# An antibody Fv against Gloeobacter acyl carrier protein

The surface this antibody covers on the acyl carrier protein of Gloeobacter is made of short stretches of helix and their connecting loops, with leucines lying among polar side chains. All structures and binding effects here are computed, not measured.

Target: MAFIDNFDTDSRPAAPSPSAGPTLARLAQWLSEILDQPLVEADLHLPLIYVGIDSLMALEFKTRILKELGVDVPINLLFNLTSCVQLATLVQDALADHAVLEIQ

Starting design: VH: QVQLVQSGAEVKKPGASVKVSCKVSGYTITRYDIHWVRQAPGKGLEWMGGFFPLIDMPIYAQKFQGRVTMTEDTSTDTAYMELSSLRSEDTAVYYCATSYPGSPYPDIFDPWGRGTLVTVSS VL: QSALTQPPSASGSPGQSVTISCTGTSSDVLGYSPVSWYQQHPGKAPKLMIYEDSKRPSGVPDRFSGSKSGNTASLTVSGLQAEDEADYYCSSLDIFRSAIVFGTGTKVTVL

Backbone model:
């Protein structure tokens, strides 16, 4: 954990927090646009199907993620019990590893 | 506080079907998911699937696809699990459980029903 | 397939601590999903002890604590009491298979 000291500025590594990073912010924005509704923090932890995504919206979301980030998320991850936060962590890991997501 | 009241024990022959009920008391069934988990004698817990009222759909574990049906009757606040083509290895206690209201995640179970013993024997 | 592996047994004397591990067979489950822990006494339904890795429902004593790092979760029971003798199961969501998975179970014995 990084600690902030009020003496001299010192550089401390922040604890990794992939669920709250720029990837989550982008996915949340695109999800809000696709649903045509604003999302609050609590919505990001609910399954995507509970925030109102349907199969056509899931396809649109998948296409957007692929186009903008180069990550191919399987459709059944988006139309299932996965939350936006879980998805963001998975996409962020894929970007870091330069890996393409696959369903077995 | 919500309570889950399950139907009584059943004895079935191989090839038959069983339908276990789970009545929700203390609240309406439509707010939370109802999951079904079984436990063979001396064995661990095995998730079979759940019914998700917000989308009016079940999601089944792959192992049970084609043999299980999960439904709800909102007029009686009762969930049902029906397992067909029974085999001896289906002998187990069958639990219903609800998603825990203190969390948005659907895979946290509290409370649980007391379980329904289903025995499959010739 | 993803599974959650636990040691089959653990033991401790009254007042001691016991720690139970829960490890995914791949990093795909616990790296993306929170873990829950259930206690089950013989003949009884499971009881939720820990959710979202480390949170306790109301009524669960603080001597039960949970943690998760990477693909391994841990439940620690400190101040061990006779009534803690039970089976313990971890559980999580496998988002790739849309399946809720339970660990293999750990029988805790109080010596």
């Amino acid at each position: 954990m990084a600690f902030i000291d009020n003496f001299d500025t010192d550089s401390r590594p922040a604890a990794p927090s992939p669920s709250a990073g720029p990837t989550l912010a982008r996915l949340a924005q695109w999800l809000s646009e696709i649903l045509d509704q604003p999302l609050v923090e609590a919505d990001l932890h609910l399954p995507l199907i509970y925030v109102g995504i349907d199969s056509l919206m899931a396809l649109e979301f998948k296409t957007r993620i692929l186009k903008e980030l180069g990550v191919d998320v399987p459709i059944n991850l988006l139309f299932n019990l996965t939350s936006c936060v879980q998805l963001a962590t998975l996409v962020q890991d894929a970007l870091a590893d330069h890996a393409v997501l696959e369903i077995q | 506080q919500v309570q889950l009241v399950q139907s009584g024990a059943e004895v079935k022959k191989p090839g038959a079907s069983v339908k276990v009920s789970c009545k929700v008391s203390g609240y309406t069934i439509t707010r939370y998911d109802i999951h079904w988990v079984r436990q063979a004698p001396g064995k661990g817990l095995e998730w079979m699937g759940g019914f998700f009222p917000l989308i009016d759909m079940p999601i089944y574990a792959q192992k049970f696809q084609g043999r299980v049906t999960m439904t709800e009757d909102t007029s009686t606040d009762t969930a049902y699990m029906e397992l067909s083509s029974l085999r001896s290895e289906d002998t187990a206690v069958y639990y219903c459980a609800t998603s825990y209201p203190g969390s948005p995640y659907p895979d946290i179970f509290d409370p649980w029903g007391r379980g329904t013993l289903v025995t499959v024997s010739s | 397939q993803s599974a959650l592996t636990q040691p089959p047994s653990a033991s401790g004397s009254p007042g001691q601590s016991v720690t139970i591990s829960c490890t995914g067979t791949s990093s795909d489950v616990l790296g993306y999903s929170p873990v829950s822990w259930y206690q089950q006494h013989p003949g009884k339904a499971p009881k939720l002890m820990i959710y979202e890795d480390s949170k306790r429902p109301s009524g669960v004593p603080d001597r039960f604590s949970g943690s998760k790092s990477g693909n391994t979760a841990s439940l620690t029971v400190s101040g061990l009491q006779a009534e803690d003798e039970a089976d313990y199961y971890c559980s999580s969501l496998d988002i790739f298979r849309s399946a809720i998975v339970f660990g293999t179970g750990t029988k805790v014995t109080v010596l």

Numbering runs sequentially along each chain. Antibody residues are marked VH or VL, and unmarked residues belong to the target. Each design makes one change to the parent sequence, meaning the best so far.

## The light chain at L77 and along the Q86–D93 helix

Design 1 makes the change VL F96S in CDR-L3, where the phenylalanine rests on L77 and L90. Claim: variant and parent are predicted to bind about equally. True or false?

Result: False; predicted binding is far worse, and the model cannot place the antibody with confidence. Serine is probably too small and polar to cover these leucines.

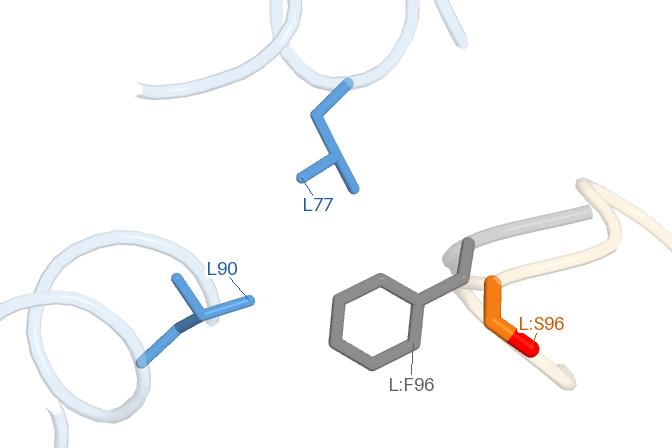
VL F96S laid onto the parent's pose beside L77 and L90, with the old side chain gray, the new one orange and target residues blue. The close-ups each come from a single predicted structure, whose polar contacts are dashed; the description keeps to bonds found in a majority of the models.

Design 2 is VL L93A, shortening a CDR-L3 leucine that packs against L81. Does this improve predicted binding?

Result: No, it makes it worse. Alanine has no consistent contact with the target. VL I95 gains a backbone hydrogen bond to N80 and packing on Q86, but these apparently cannot replace a side chain that reaches L81.

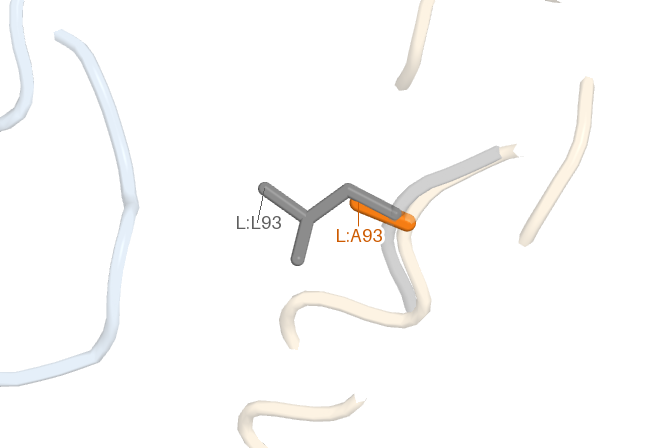
VL L93A, with the parent laid onto the new pose and no target residue near enough to draw.

Design 3 is VL Y32Q in CDR-L1. The tyrosine lies against T89 and L90 and hydrogen-bonds to D93. Would you expect the change to destabilise the complex?

Result: Yes, the prediction is far worse, and no reliable pose emerges. Glutamine can form hydrogen bonds, so the likelier loss is the ring's broad surface against the helix.

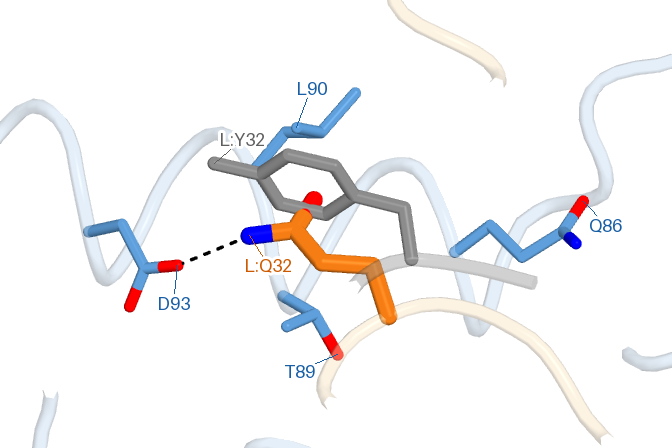
VL Y32Q with Q86, T89, L90 and D93.

Design 4, VL S33T, adds a methyl group to a CDR-L1 serine that hydrogen-bonds to Q86. True or false: predicted binding stays about the same?

Result: False; it is worse. Threonine keeps the bond to Q86, so the contacts do not explain the loss.

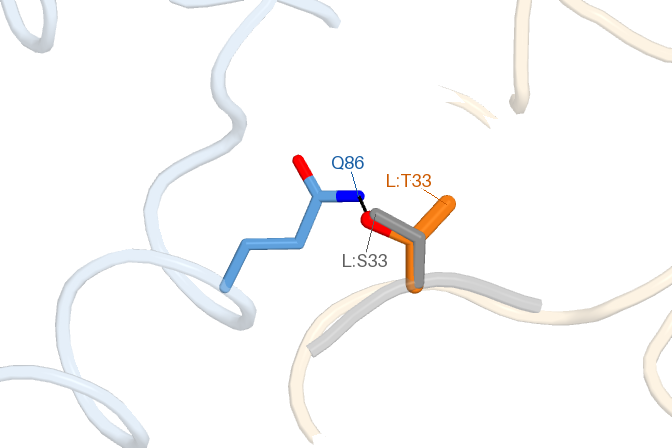
VL S33T beside Q86.

Design 5, VL Y32R, puts a positive charge in place of the tyrosine touching T89, L90 and the acidic D93. Does it improve predicted binding?

Result: No, it weakens it. Arginine forms a salt bridge with D93, hydrogen-bonds to the side chain and backbone of T89, and packs on T89 and L90. Even so, a flexible charged chain seems a poor substitute for a rigid aromatic ring.

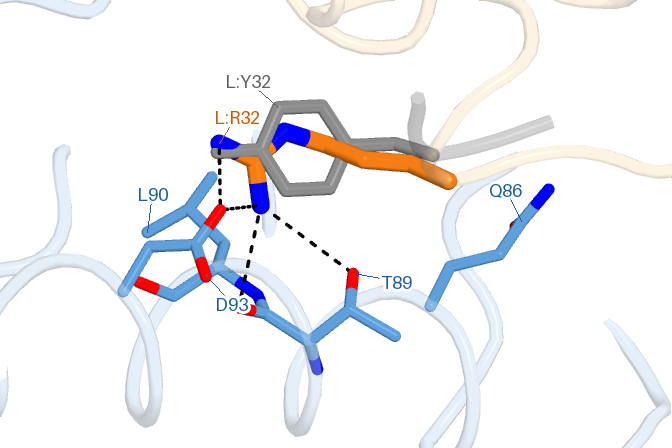
VL Y32R with Q86, T89, L90 and D93.

## The loop carrying N80 and L81

Design 6 is VH I59P in CDR-H2, where the isoleucine touches L81. Would you expect a less stable complex?

Result: No, predicted stability is about the same, and the parent stays. Proline makes no lasting target contact, while the VL I95 backbone gains a hydrogen bond to N80. The isoleucine may be dispensable because VH F52 and VL L93 also cover L81.

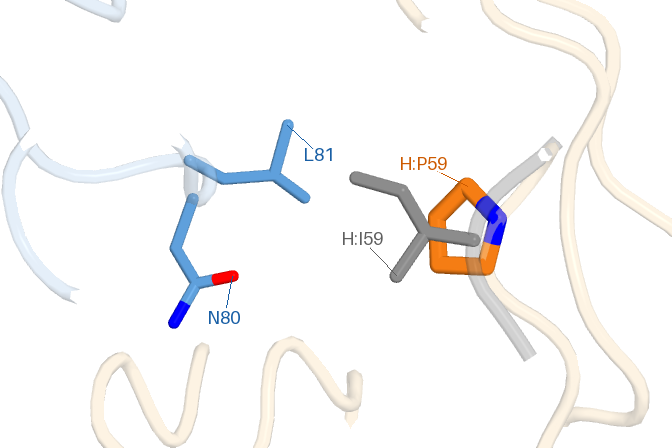
VH I59P near N80 and L81.

Design 7 is VL S98N in CDR-L3. The serine packs against N80 and hydrogen-bonds to it. Claim: variant and parent bind about equally in the model. True or false?

Result: False; the variant is predicted to bind better and becomes the parent sequence. Asparagine still packs on N80, but its hydrogen bond goes to the backbone of L81. The longer amide probably reaches a backbone group that the loop leaves available.

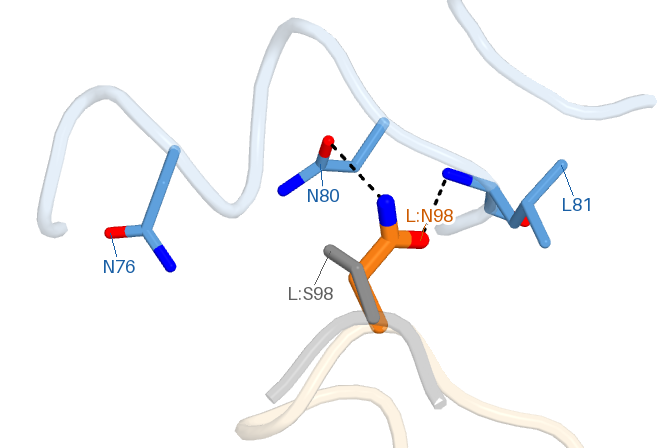
VL S98N with N76, N80 and L81.

## CDR-H3 and the H45–Y50 stretch

Design 8 is VH S103G, at a serine with no regular target contact. Does it improve predicted binding?

Result: No, it makes it worse. Glycine only grazes L46, and the pose moves. VH D33 loses its packing on Y50, VH P104 on L46 and VH Y105 on H45. Glycine's flexibility may loosen the loop that positions the latter two.

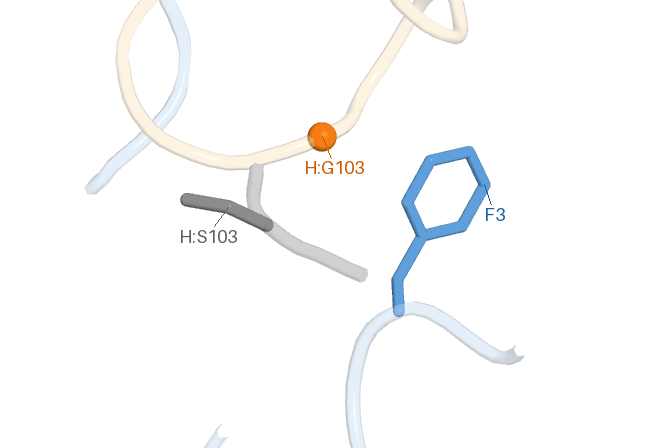
VH S103G near F3, with the parent laid onto the new pose.

Design 9 is VH P106V, replacing a proline that sits against P47 and L81. Would you expect this to destabilise the complex?

Result: No, stability likely stays the same, and the change is not kept. Valine retains P47 and touches Y50 instead of L81. Either compact nonpolar side chain seems to serve.

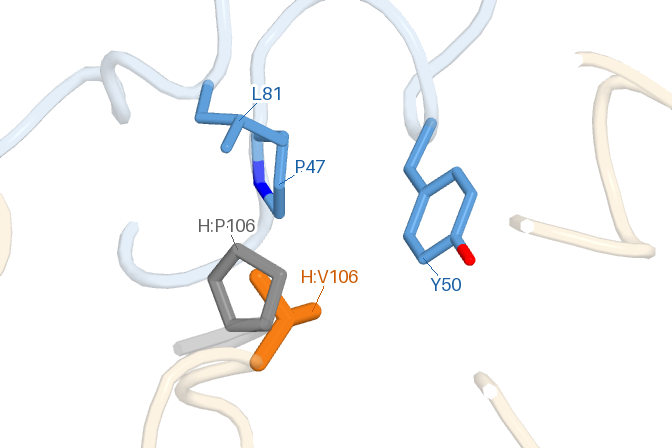
VH P106V with P47, Y50 and L81.

## The centre and edges of the interface

Design 10 is VL I95V, trimming a CDR-L3 isoleucine that packs on L77 and T82. True or false: the model has it binding about as well as the parent?

Result: False; predicted binding is worse. Valine touches L90 instead, and the antibody shifts. Isoleucine's extra carbon may be needed to reach L77 from the original pose.

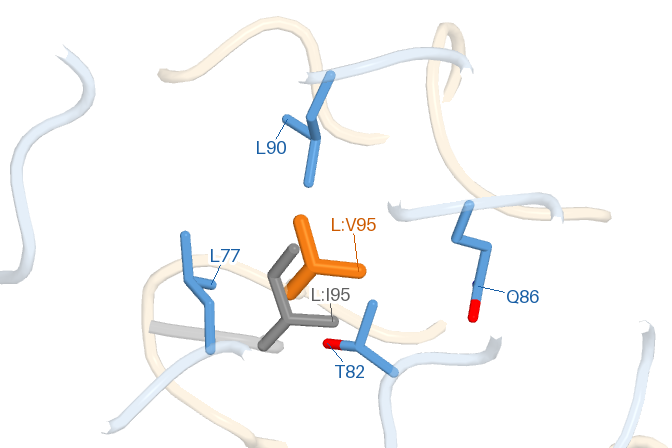
VL I95V with L77, T82, Q86 and L90.

Design 11 is VL G31H, at a CDR-L1 glycine that just brushes T89. Does this improve predicted binding?

Result: Yes, and it joins VL S98N in the parent sequence. Histidine packs on T89 and D93 and hydrogen-bonds to D93. VL Y32 gives up its packing on D93, while VL I95 gains contact with Q86. The polar ring probably helps by covering helix surface that glycine left open.

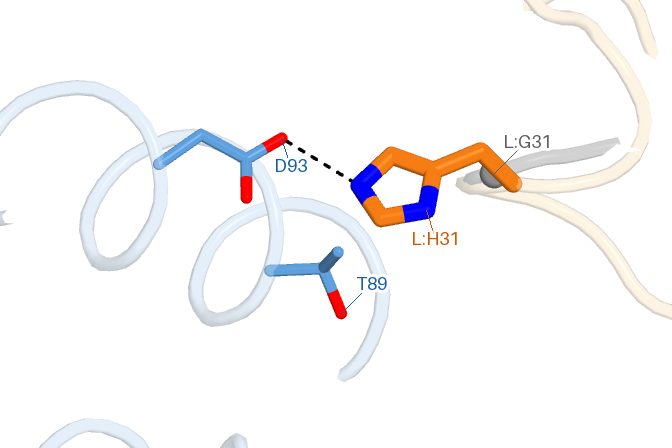
VL G31H beside T89 and D93, with the parent laid onto the new pose.

Design 12 tries VH S103G in this new parent, where the serine still has no stable target contact. Would you expect it to destabilise the complex?

Result: Yes, the complex is likely destabilised. Again glycine scarcely meets L46 and the pose shifts, this time separating VH P106 from P47 and VL I95 from Q86. The repeat supports a role for serine in holding the loop's shape.

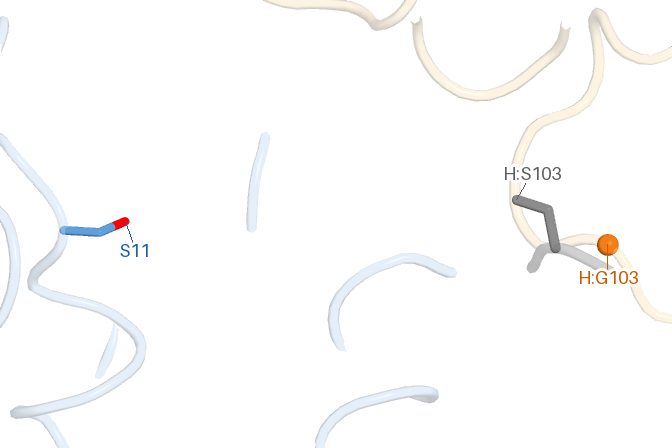
VH S103G near S11.

Design 13 is VL E52Y in CDR-L2, where the glutamate makes no persistent target contact. Claim: variant and parent are predicted to bind about equally. True or false?

Result: False; the variant is predicted to bind worse. In a shifted pose, tyrosine packs on R12 and P13 near the target's N-terminus, VH Y100 meets F7, and the VL Y32 backbone bonds to Q86. However, VH D33 loses its packing on Y50, VH P104 leaves L46, and VH Y105 loses its hydrogen bond to H45. The new contacts appear to be worth less than those displaced.

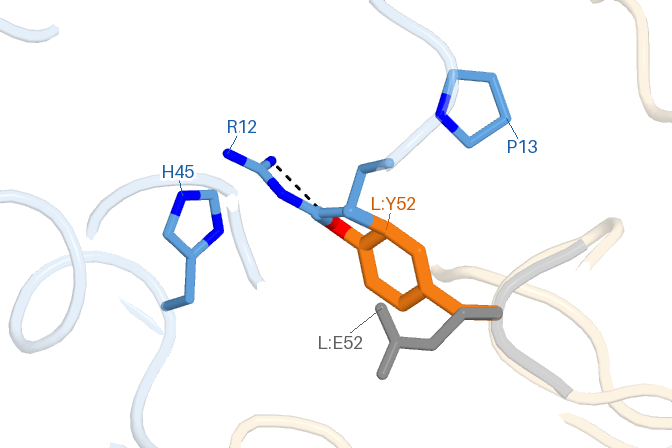
VL E52Y with R12, P13 and H45, the parent laid onto the new pose.

Design 14 is VL L93Y, enlarging the leucine that packs against L81. Does it improve predicted binding?

Result: Yes, and the change is carried forward. Tyrosine keeps the packing and adds a hydrogen bond to the L81 backbone, although VH F52 loses contact with Y50. Together with the alanine result, this suggests the position needs enough bulk to reach L81 and benefits from a polar tip.

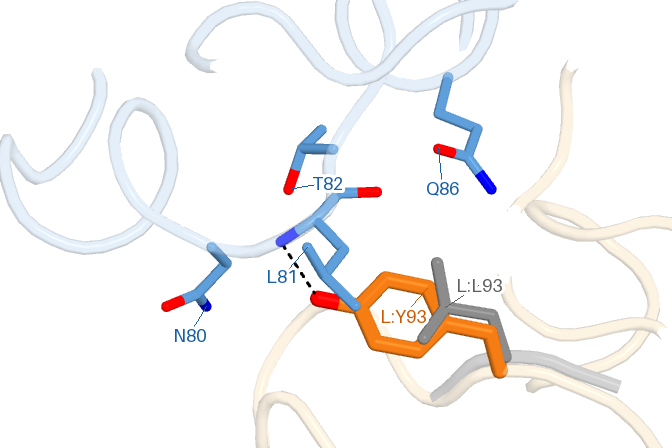
VL L93Y with N80, L81, T82 and Q86.

Design 15 revisits VL Y32Q, now next to VL H31. The tyrosine still packs on T89 and L90 and bonds to D93. Would you expect a destabilised complex?

Result: Yes, predicted binding is worse, so the parent stands. Glutamine touches only L90. VL H31 loses its packing on D93, VL N98 loses its bond to the L81 backbone, and VL I95 moves from L77 to L90 as VL F96 gains L77. The tyrosine ring seems to steady its neighbours as well as making its own contacts.

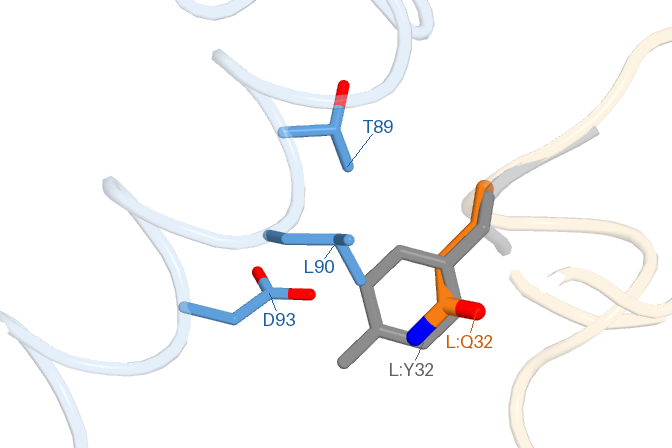
VL Y32Q with T89, L90 and D93, the parent laid onto the new pose.

## What this surface asks of a binder

The best design comes from design 14 and carries VL G31H, L93Y and S98N. It is predicted to bind far better than the start, with a confidently modelled interface.

Final design: VH: QVQLVQSGAEVKKPGASVKVSCKVSGYTITRYDIHWVRQAPGKGLEWMGGFFPLIDMPIYAQKFQGRVTMTEDTSTDTAYMELSSLRSEDTAVYYCATSYPGSPYPDIFDPWGRGTLVTVSS VL: QSALTQPPSASGSPGQSVTISCTGTSSDVLHYSPVSWYQQHPGKAPKLMIYEDSKRPSGVPDRFSGSKSGNTASLTVSGLQAEDEADYYCSSYDIFRNAIVFGTGTKVTVL

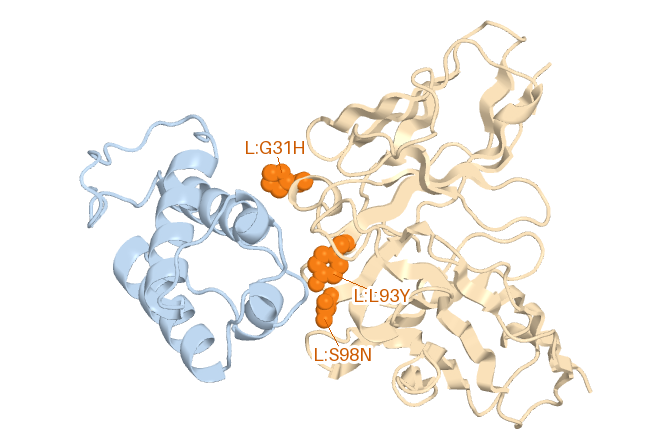
The final complex, with the target pale blue, the antibody pale orange and the changed side chains as orange spheres.

The predictions favor aromatic rings against the T89–D93 stretch of helix: tyrosine at VL 32 and histidine at VL 31, both bonding to D93, and phenylalanine at VL 96 on L90. Beside them, they prefer isoleucine at VL 95 for L77 and serine at VL 33 for Q86. At the N80–L81 loop they favor side chains that both pack and hydrogen-bond to the target backbone, namely tyrosine at VL 93 and asparagine at VL 98.

The heavy chain covers H45 through Y50 and one side of L81. It tolerates proline at VH 59 and valine at VH 106, with no predicted gain.

The predictions argue against shrinking the hydrophobic side chains of CDR-L3, trading the VL Y32 ring for glutamine or arginine, adding a methyl at VL 33, placing glycine at VH 103, or reaching toward the N-terminus with tyrosine at VL 52.